User: The target is a glycoside hydrolase family 19 catalytic domain-containing protein from Cyanophyceae.

Target sequence: MARLERFAPHINATLTEFEINTPLRRAHFLAQLAHESGEFNYVEEIASGAAYEGRTDLGNTQPGDGRRFKGRGLIQITGYFNYRACGDALGIDLVQQPHLLSRDDLACRSAGWFWDWQQINRAADADDVEWVTYVINGGYNGFRDRVTKLAAAKAAFGLA

Starting nanobody, numbered sequentially: QVQLQESGGGVVGPGGSLRLACAFSGRPFRNYIMAWFRQTPGEERDFVAAILASGSVTSYGDFVEGRFTITRDNAKNTVNLQMNFLKPEDTADYYCAAVEGSVKGGGFDYWGQGTQVTVSS

The two are predicted to dock like this:
């Protein structure tokens, strides 16, 4: 609760900016963010990012890119490609200043950006948590937790 | 069921040019990072170039040295690789690859069959 209140004004702005604007869309969005951020506890990956060095699928082709572009924000944006694309979309130079993704406002906005880029509202409108999870995770890690958090979020928005 | 089909490979003399194309189908193209890799027998695949949905964010392997340009046409669901000033060292099978954008990546999931580029005198 208190950790969520820290982000609440920024989450609300994000929901508006990226048209996450029905109770069902909001429930799915918050459930995934809660899972990815450890219930809004983390905005920066604890590990150094060394594991991401040389990852061409992430665009980490220069020495130090893995450390530089480690996971940040409520949805854990990772890699040069994602930082660059997010920065271009938000009008912020995240390649030069990657730490800005840990700032409360951009930690939220980057999640909204990714959601919009991947058109996740379509999966949320179908109430398809499996589809939403796959797009965000690239698999189903933590799926039971995401379903539990979705049920809680739905109840909070009066859907259950 | 993403499907990728390369075309445009062939034989060219040193210093020549080729334009590779890759047709993408089966899923919304805008959600995908598109890439080209190349491989010679007995070697790991070398990263050539990648391009994001916007078309303005690209990355190139160091050996490209400004000679190749990746582009994408979101209306036609194609990605292209313009290769100029080709060298014998560029002889390889060239593969189109795709991955749906995700927060942490996971490697390229989809690969075409490849198209052969041969640079010979």

Every structure and binding effect here is a model's prediction, untested by experiment.

In the nanobody's CDR2, Val57 rests against target Arg84. What does Val57Ile do?

Advisor: The modelled interaction gets stronger, and this mutant becomes the baseline. Ile57 keeps target Arg84 and also reaches Phe81 and Ala85, so its extra carbon probably fills out a nonpolar contact along that helix.

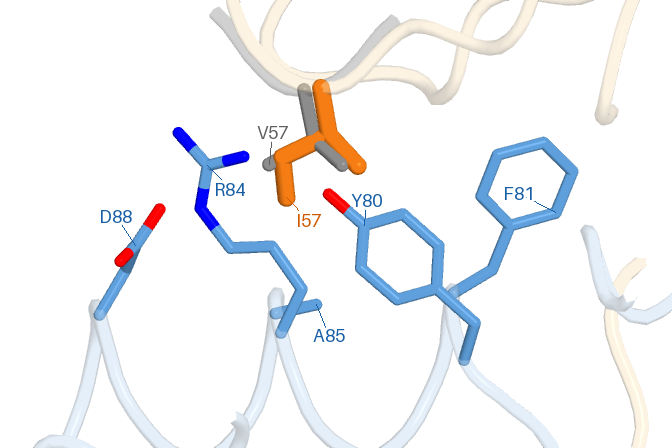
Val57Ile beside target Phe81, Arg84 and Ala85, with the old side chain gray, the new one orange and target residues blue. Only one of the repeated predictions is pictured each time, with dashes for its possible hydrogen bonds; the text goes by what most predictions agree on, which may be fewer bonds.

User: What about Leu52Tyr in CDR2 with Val103Asn and Gly105Lys in CDR3? Leu52 contacts target Phe81 and Trp117. Val103 nestles against target Ile75, Phe114 and Ile136, its backbone hydrogen-bonded to Thr78 and Asn82. Gly105 grazes target Arg55, Asp57 and Leu58.

Advisor: The set is computed to be highly unfavorable and is dropped. No reliable binding arrangement emerges. Polar asparagine in a hydrophobic pocket is a plausible cause, but any of the three could contribute.

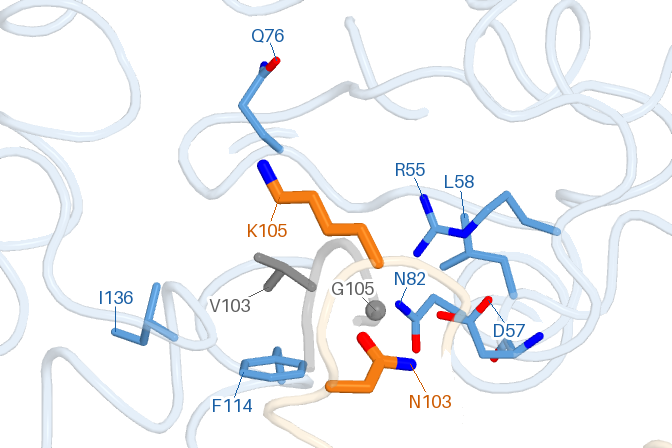
Val103Asn and Gly105Lys overlaid on the baseline pose, near target Asp57, Phe114 and Ile136.

User: And Gly101Met with Lys104Arg, both in CDR3? Gly101 skims target Phe114, Trp117, Gln118 and Val135, while Lys104's backbone hydrogen-bonds to target Arg55.

Advisor: The modelled interaction strengthens, and both mutations join the baseline. Met101 lies against target Trp117. Arg104 keeps the backbone bond, forms a salt bridge with target Glu36 and contacts Gln76. Either the nonpolar contact or the charge pairing could explain the gain.

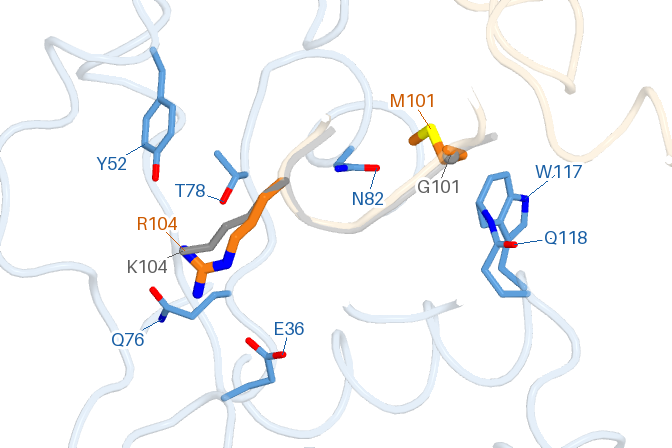
Lys104Arg and Gly101Met with target Glu36, Gln76 and Trp117.

User: Ser56 in CDR2 hardly meets target Arg84, and Ser102 in CDR3 bonds through its backbone to target Asn82. How does Ser56Thr with Ser102Ala fare?

Advisor: The modelled interaction gets much weaker, so the baseline stays. Both positions keep their contacts, and the nanobody even gains a hydrogen bond from Asp62 to target Gln62 and a salt bridge from Arg104 to target Glu45. The contacts don't explain this loss.

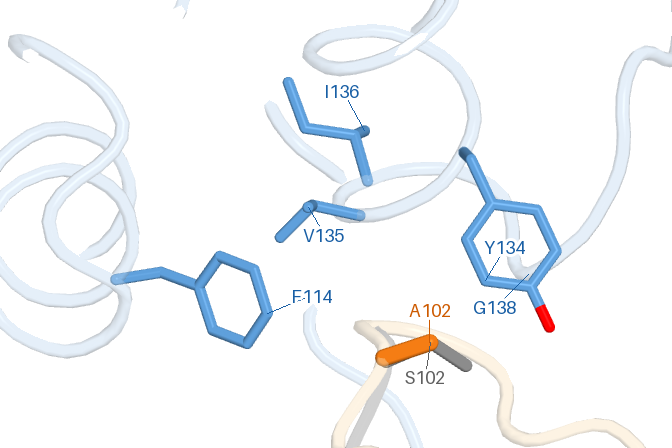
Ser102Ala near target Val135, Ile136 and Gly138.

User: Suppose we combine Ala53Leu, Ile57Glu and Gly105Ala. Ala53 has no lasting target contact, Ile57 covers target Phe81, Arg84 and Ala85, and Gly105 brushes target Arg55, Asp57 and Leu58.

Advisor: That is computed to be very unfavorable and is discarded. The model cannot place this mutant confidently. Glutamate may suit the nonpolar contact poorly, even with target Arg84 nearby, though its effect is not isolated.

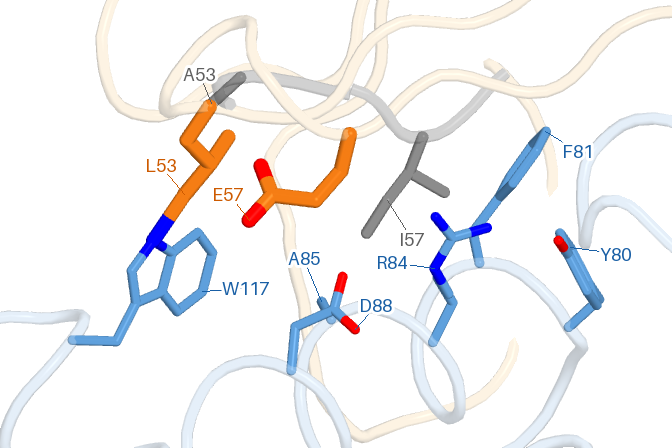
Ile57Glu and Ala53Leu near target Phe81, Arg84 and Trp117.

User: What does Ser102Thr do, given Ser102's backbone bond to target Asn82?

Advisor: The modelled interaction is essentially unchanged, and serine stays. Thr102 keeps the bond and adds contact with target Val135 and Gly138. There seems to be room for a methyl group, but little reward.

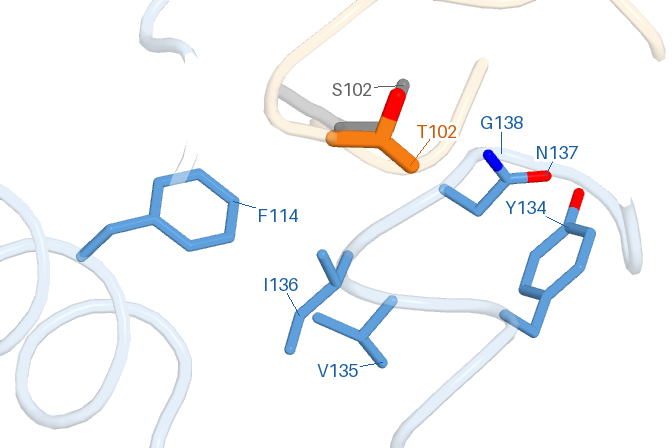
Ser102Thr beside target Val135 and Gly138.

User: And Ser102Thr together with Met101Ala and Arg104Lys? Ser102 bonds to target Asn82, Met101 leans on target Trp117, and Arg104 engages target Glu36, Arg55 and Gln76.

Advisor: This mutant weakens the modelled interaction and is set aside. Ala101 loses target Trp117 and only grazes Gln118. Lys104 keeps the salt bridge and backbone bond but loses target Gln76. Thr102 again reaches target Val135 and Gly138. Since it is neutral alone, the cost probably lies at 101, 104 or both.

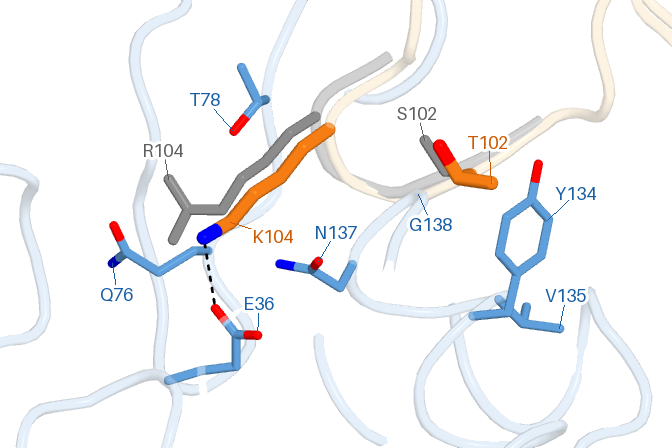
Arg104Lys and Ser102Thr with target Glu36, Gln76, Val135 and Gly138.

User: How about Leu52Phe, Ile57Trp and Phe108Tyr? Leu52 touches target Phe81, Ile57 spans target Phe81, Arg84 and Ala85, and Phe108 in CDR3 sits on target Thr56 and Asp57.

Advisor: The modelled interaction gets far weaker, and none is kept. Phe52 adds target Ala85 and Trp117, and Tyr108 hydrogen-bonds to target Thr56 and Asp57. However, Trp57 retains only target Phe81, and nanobody Ser59 shifts from target Phe81 to Thr61. Two larger rings may crowd CDR2 against the helix.

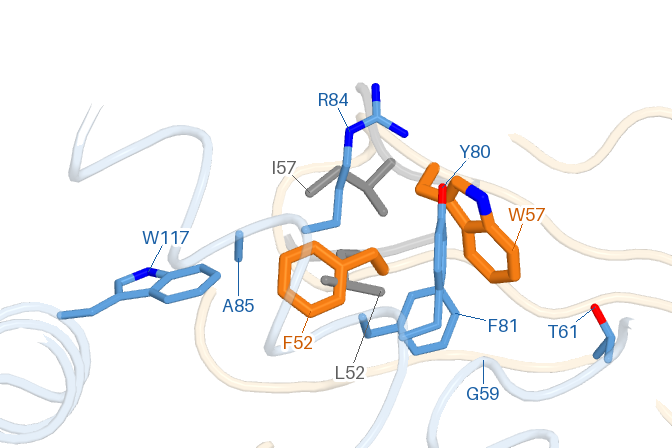
Ile57Trp and Leu52Phe with target Phe81, Arg84, Ala85 and Trp117.

User: What happens with Ile57Lys alone, where isoleucine meets target Phe81, Arg84 and Ala85?

Advisor: It is computed to be strongly unfavorable, so Ile57 remains. No dependable pose is found. Lysine would bring a positive charge near target Arg84 and remove a branched hydrophobic group, and both probably hurt.

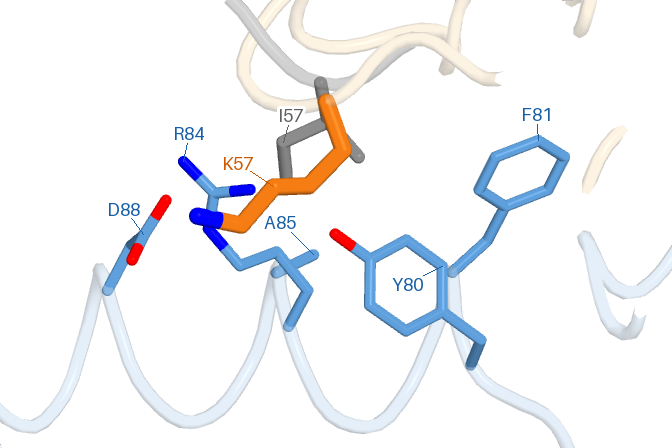
Ile57Lys overlaid on the baseline pose, near target Phe81, Arg84 and Ala85.

User: And Ser102Gly, at the residue whose backbone bonds to target Asn82?

Advisor: The modelled interaction weakens, and the baseline holds. The bond survives, so contacts offer no explanation. Glycine may loosen the loop. Alternatively a hydroxyl may matter here, which would fit the results with threonine and alanine.

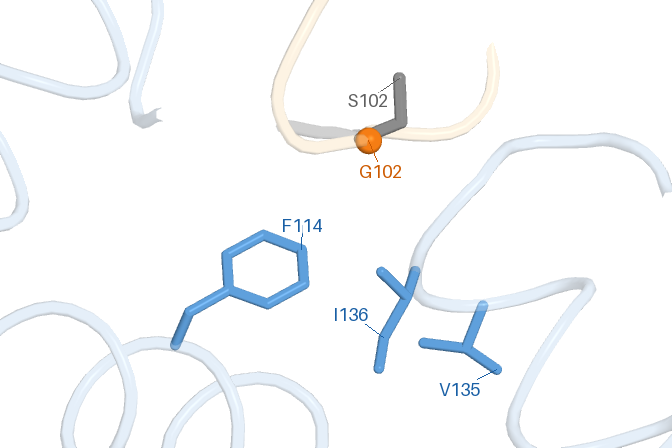
Ser102Gly near target Phe114, Val135 and Ile136.

User: Consider Ile33Trp, Val103Leu and Phe108Trp. Ile33 in CDR1 touches target Phe81, Val103 contacts target Ile75 and Phe114 with backbone bonds to Thr78 and Asn82, and Phe108 lies on target Thr56 and Asp57.

Advisor: The modelled interaction stays about level, so these are not adopted. Trp33 adds target Asp57 and Asn82, Leu103 adds target Ile77 and Ile136, and Trp108 hydrogen-bonds to target Thr56. The extra bulk appears tolerated, though gains and losses could be cancelling.

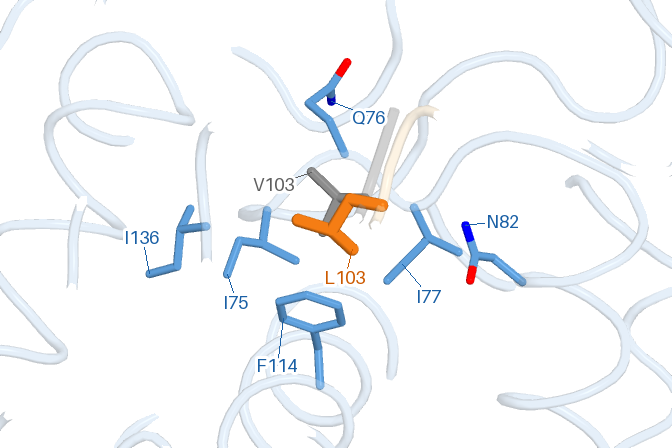
Val103Leu among target Ile75, Ile77, Phe114 and Ile136.

User: What of Arg104Val with Gly105Tyr? Arg104 engages target Glu36, Arg55 and Gln76, while Gly105 lightly touches target Arg55, Asp57 and Leu58.

Advisor: The pair is computed to be severely unfavorable and is left behind. Its placement on the target is uncertain. Valine cannot form the salt bridge, and tyrosine may not fit where glycine sits. Either could be responsible.

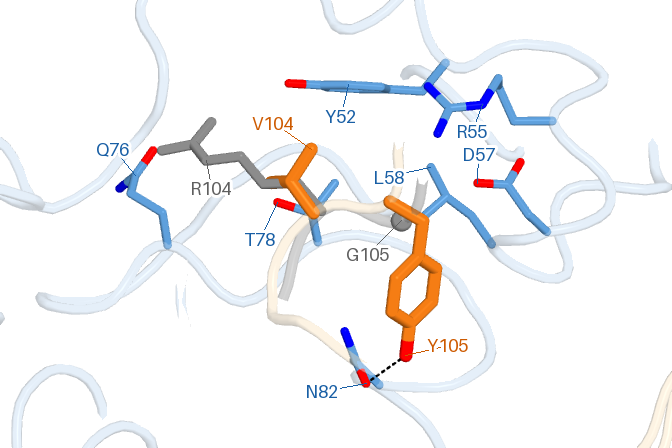
Arg104Val and Gly105Tyr near target Arg55, Asp57, Leu58 and Gln76.

User: What if Arg104Thr alone replaces the residue contacting target Glu36, Arg55 and Gln76?

Advisor: The modelled interaction gets weaker, and arginine stays. Thr104 keeps the backbone bond to target Arg55 and gains a hydrogen bond to the target's Asn137 backbone. That apparently cannot make up for losing the Glu36 salt bridge and Gln76 contact.

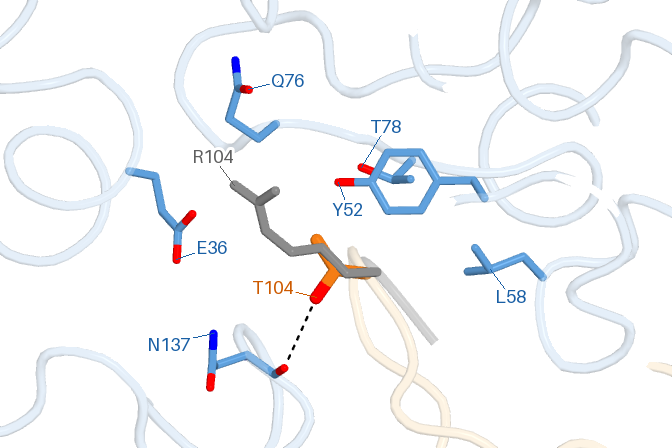
Arg104Thr with target Glu36, Gln76 and Asn137.

User: Gly106 in CDR3 makes a backbone hydrogen bond to target Asp57. What does Gly106Arg do?

Advisor: It is computed to be favorable and enters the baseline. Arg106 preserves that bond while lying against and hydrogen-bonding to target Tyr134 and Gly138. Nanobody Leu52 also regains target Trp117. The long side chain probably helps by bridging to a second part of the target.

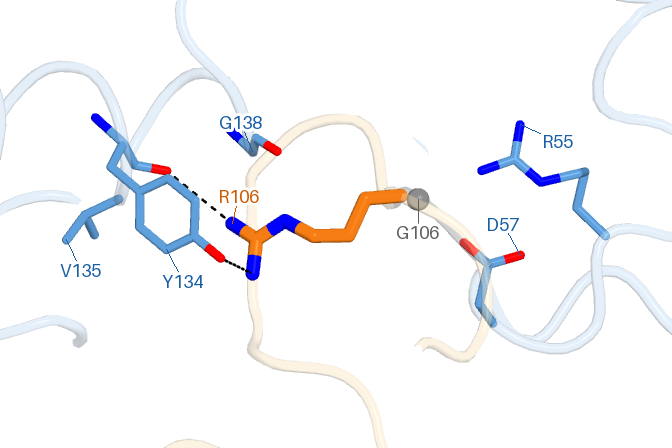
Gly106Arg with target Asp57, Tyr134 and Gly138.

User: How do Ser56Ala, Ser102Thr and Phe108Tyr fare together? Ser56 grazes target Arg84, Ser102 bonds to target Asn82, and Phe108 rests on target Thr56 and Asp57.

Advisor: There is no real change in the modelled interaction, and the baseline stands. Ala56 remains peripheral, Thr102 reaches target Val135 and Gly138, and Tyr108 bonds to the target's Thr56 backbone. Nanobody Met101 picks up target Phe81 and Asn82. These additions seem to bring little net benefit.

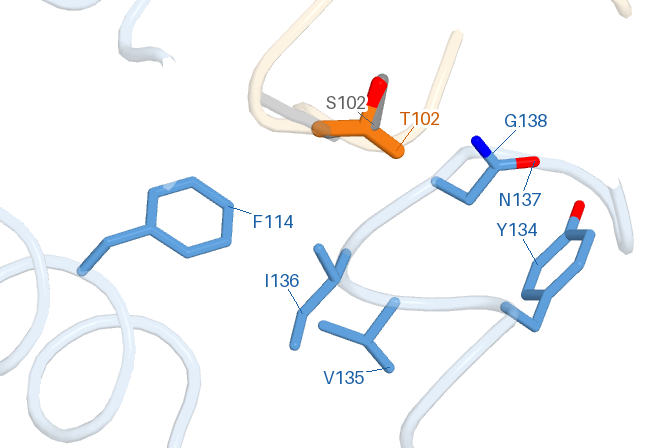
Ser102Thr near target Tyr134, Val135 and Gly138.

User: And Pro28Asp, Glu100Arg and Phe108Tyr? Pro28 in CDR1 makes no persistent contact, Glu100 in CDR3 skims target Tyr134, and Phe108 sits on target Thr56 and Asp57.

Advisor: The modelled interaction gets stronger, and all three are carried forward. Asp28 still has no steady partner, Arg100 lies against target Trp131, and Tyr108 hydrogen-bonds to the backbones of target Thr56 and Asp57. Nanobody Arg104 gains a salt bridge to target Glu45, while Arg106 stops packing against target Tyr134. Arginine against an aromatic ring may help, but no single mutation can be credited.

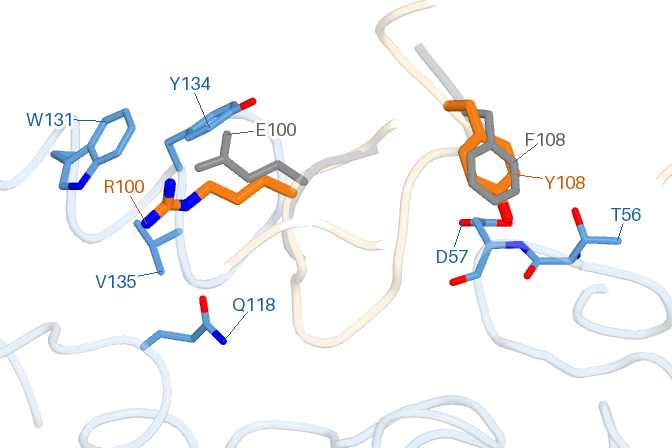
Phe108Tyr and Glu100Arg with target Thr56, Asp57 and Trp131.

User: Which design comes out best, and what does this target want?

Advisor: That last mutant is best, with a confidently modelled interaction much stronger than the start's. It carries Pro28Asp, Val57Ile, Glu100Arg, Gly101Met, Lys104Arg, Gly106Arg and Phe108Tyr.

Final sequence: QVQLQESGGGVVGPGGSLRLACAFSGRDFRNYIMAWFRQTPGEERDFVAAILASGSITSYGDFVEGRFTITRDNAKNTVNLQMNFLKPEDTADYYCAAVRMSVRGRGYDYWGQGTQVTVSS

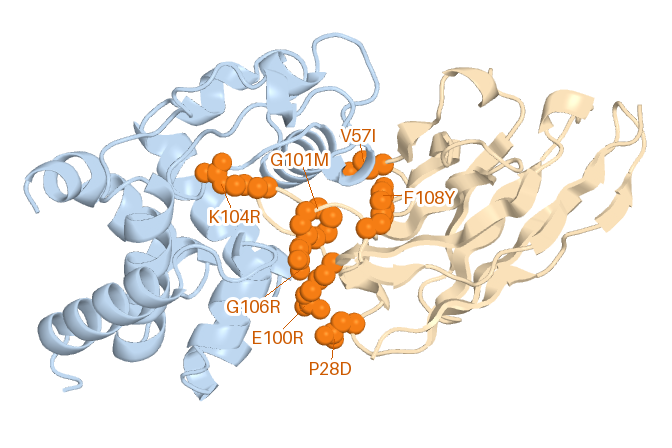
The whole final complex, with the target pale blue, the nanobody pale orange and side chains that differ from the start as orange spheres.

The predictions favor a branched hydrophobic residue at nanobody position 57, with Ile33, Ala50 and Leu52 joining it around target Phe81. In CDR3, they favor valine or perhaps leucine at 103 against target Ile75, Phe114 and Ile136, and serine or threonine at 102. Arginine suits 104, facing target Glu36 and Glu45, and 106, reaching target Gly138. An aromatic ring at 108 covers target Thr56 and Asp57. Met101 on target Trp117 and Arg100 on target Trp131 look useful, though neither is tested alone.

The predictions argue against lysine at 57, glycine at 102 and threonine at 104. With less certainty, since these occur only in combinations, they also discourage glutamate at 57, large rings at both 52 and 57, alanine at 102, asparagine at 103 and replacing Gly105.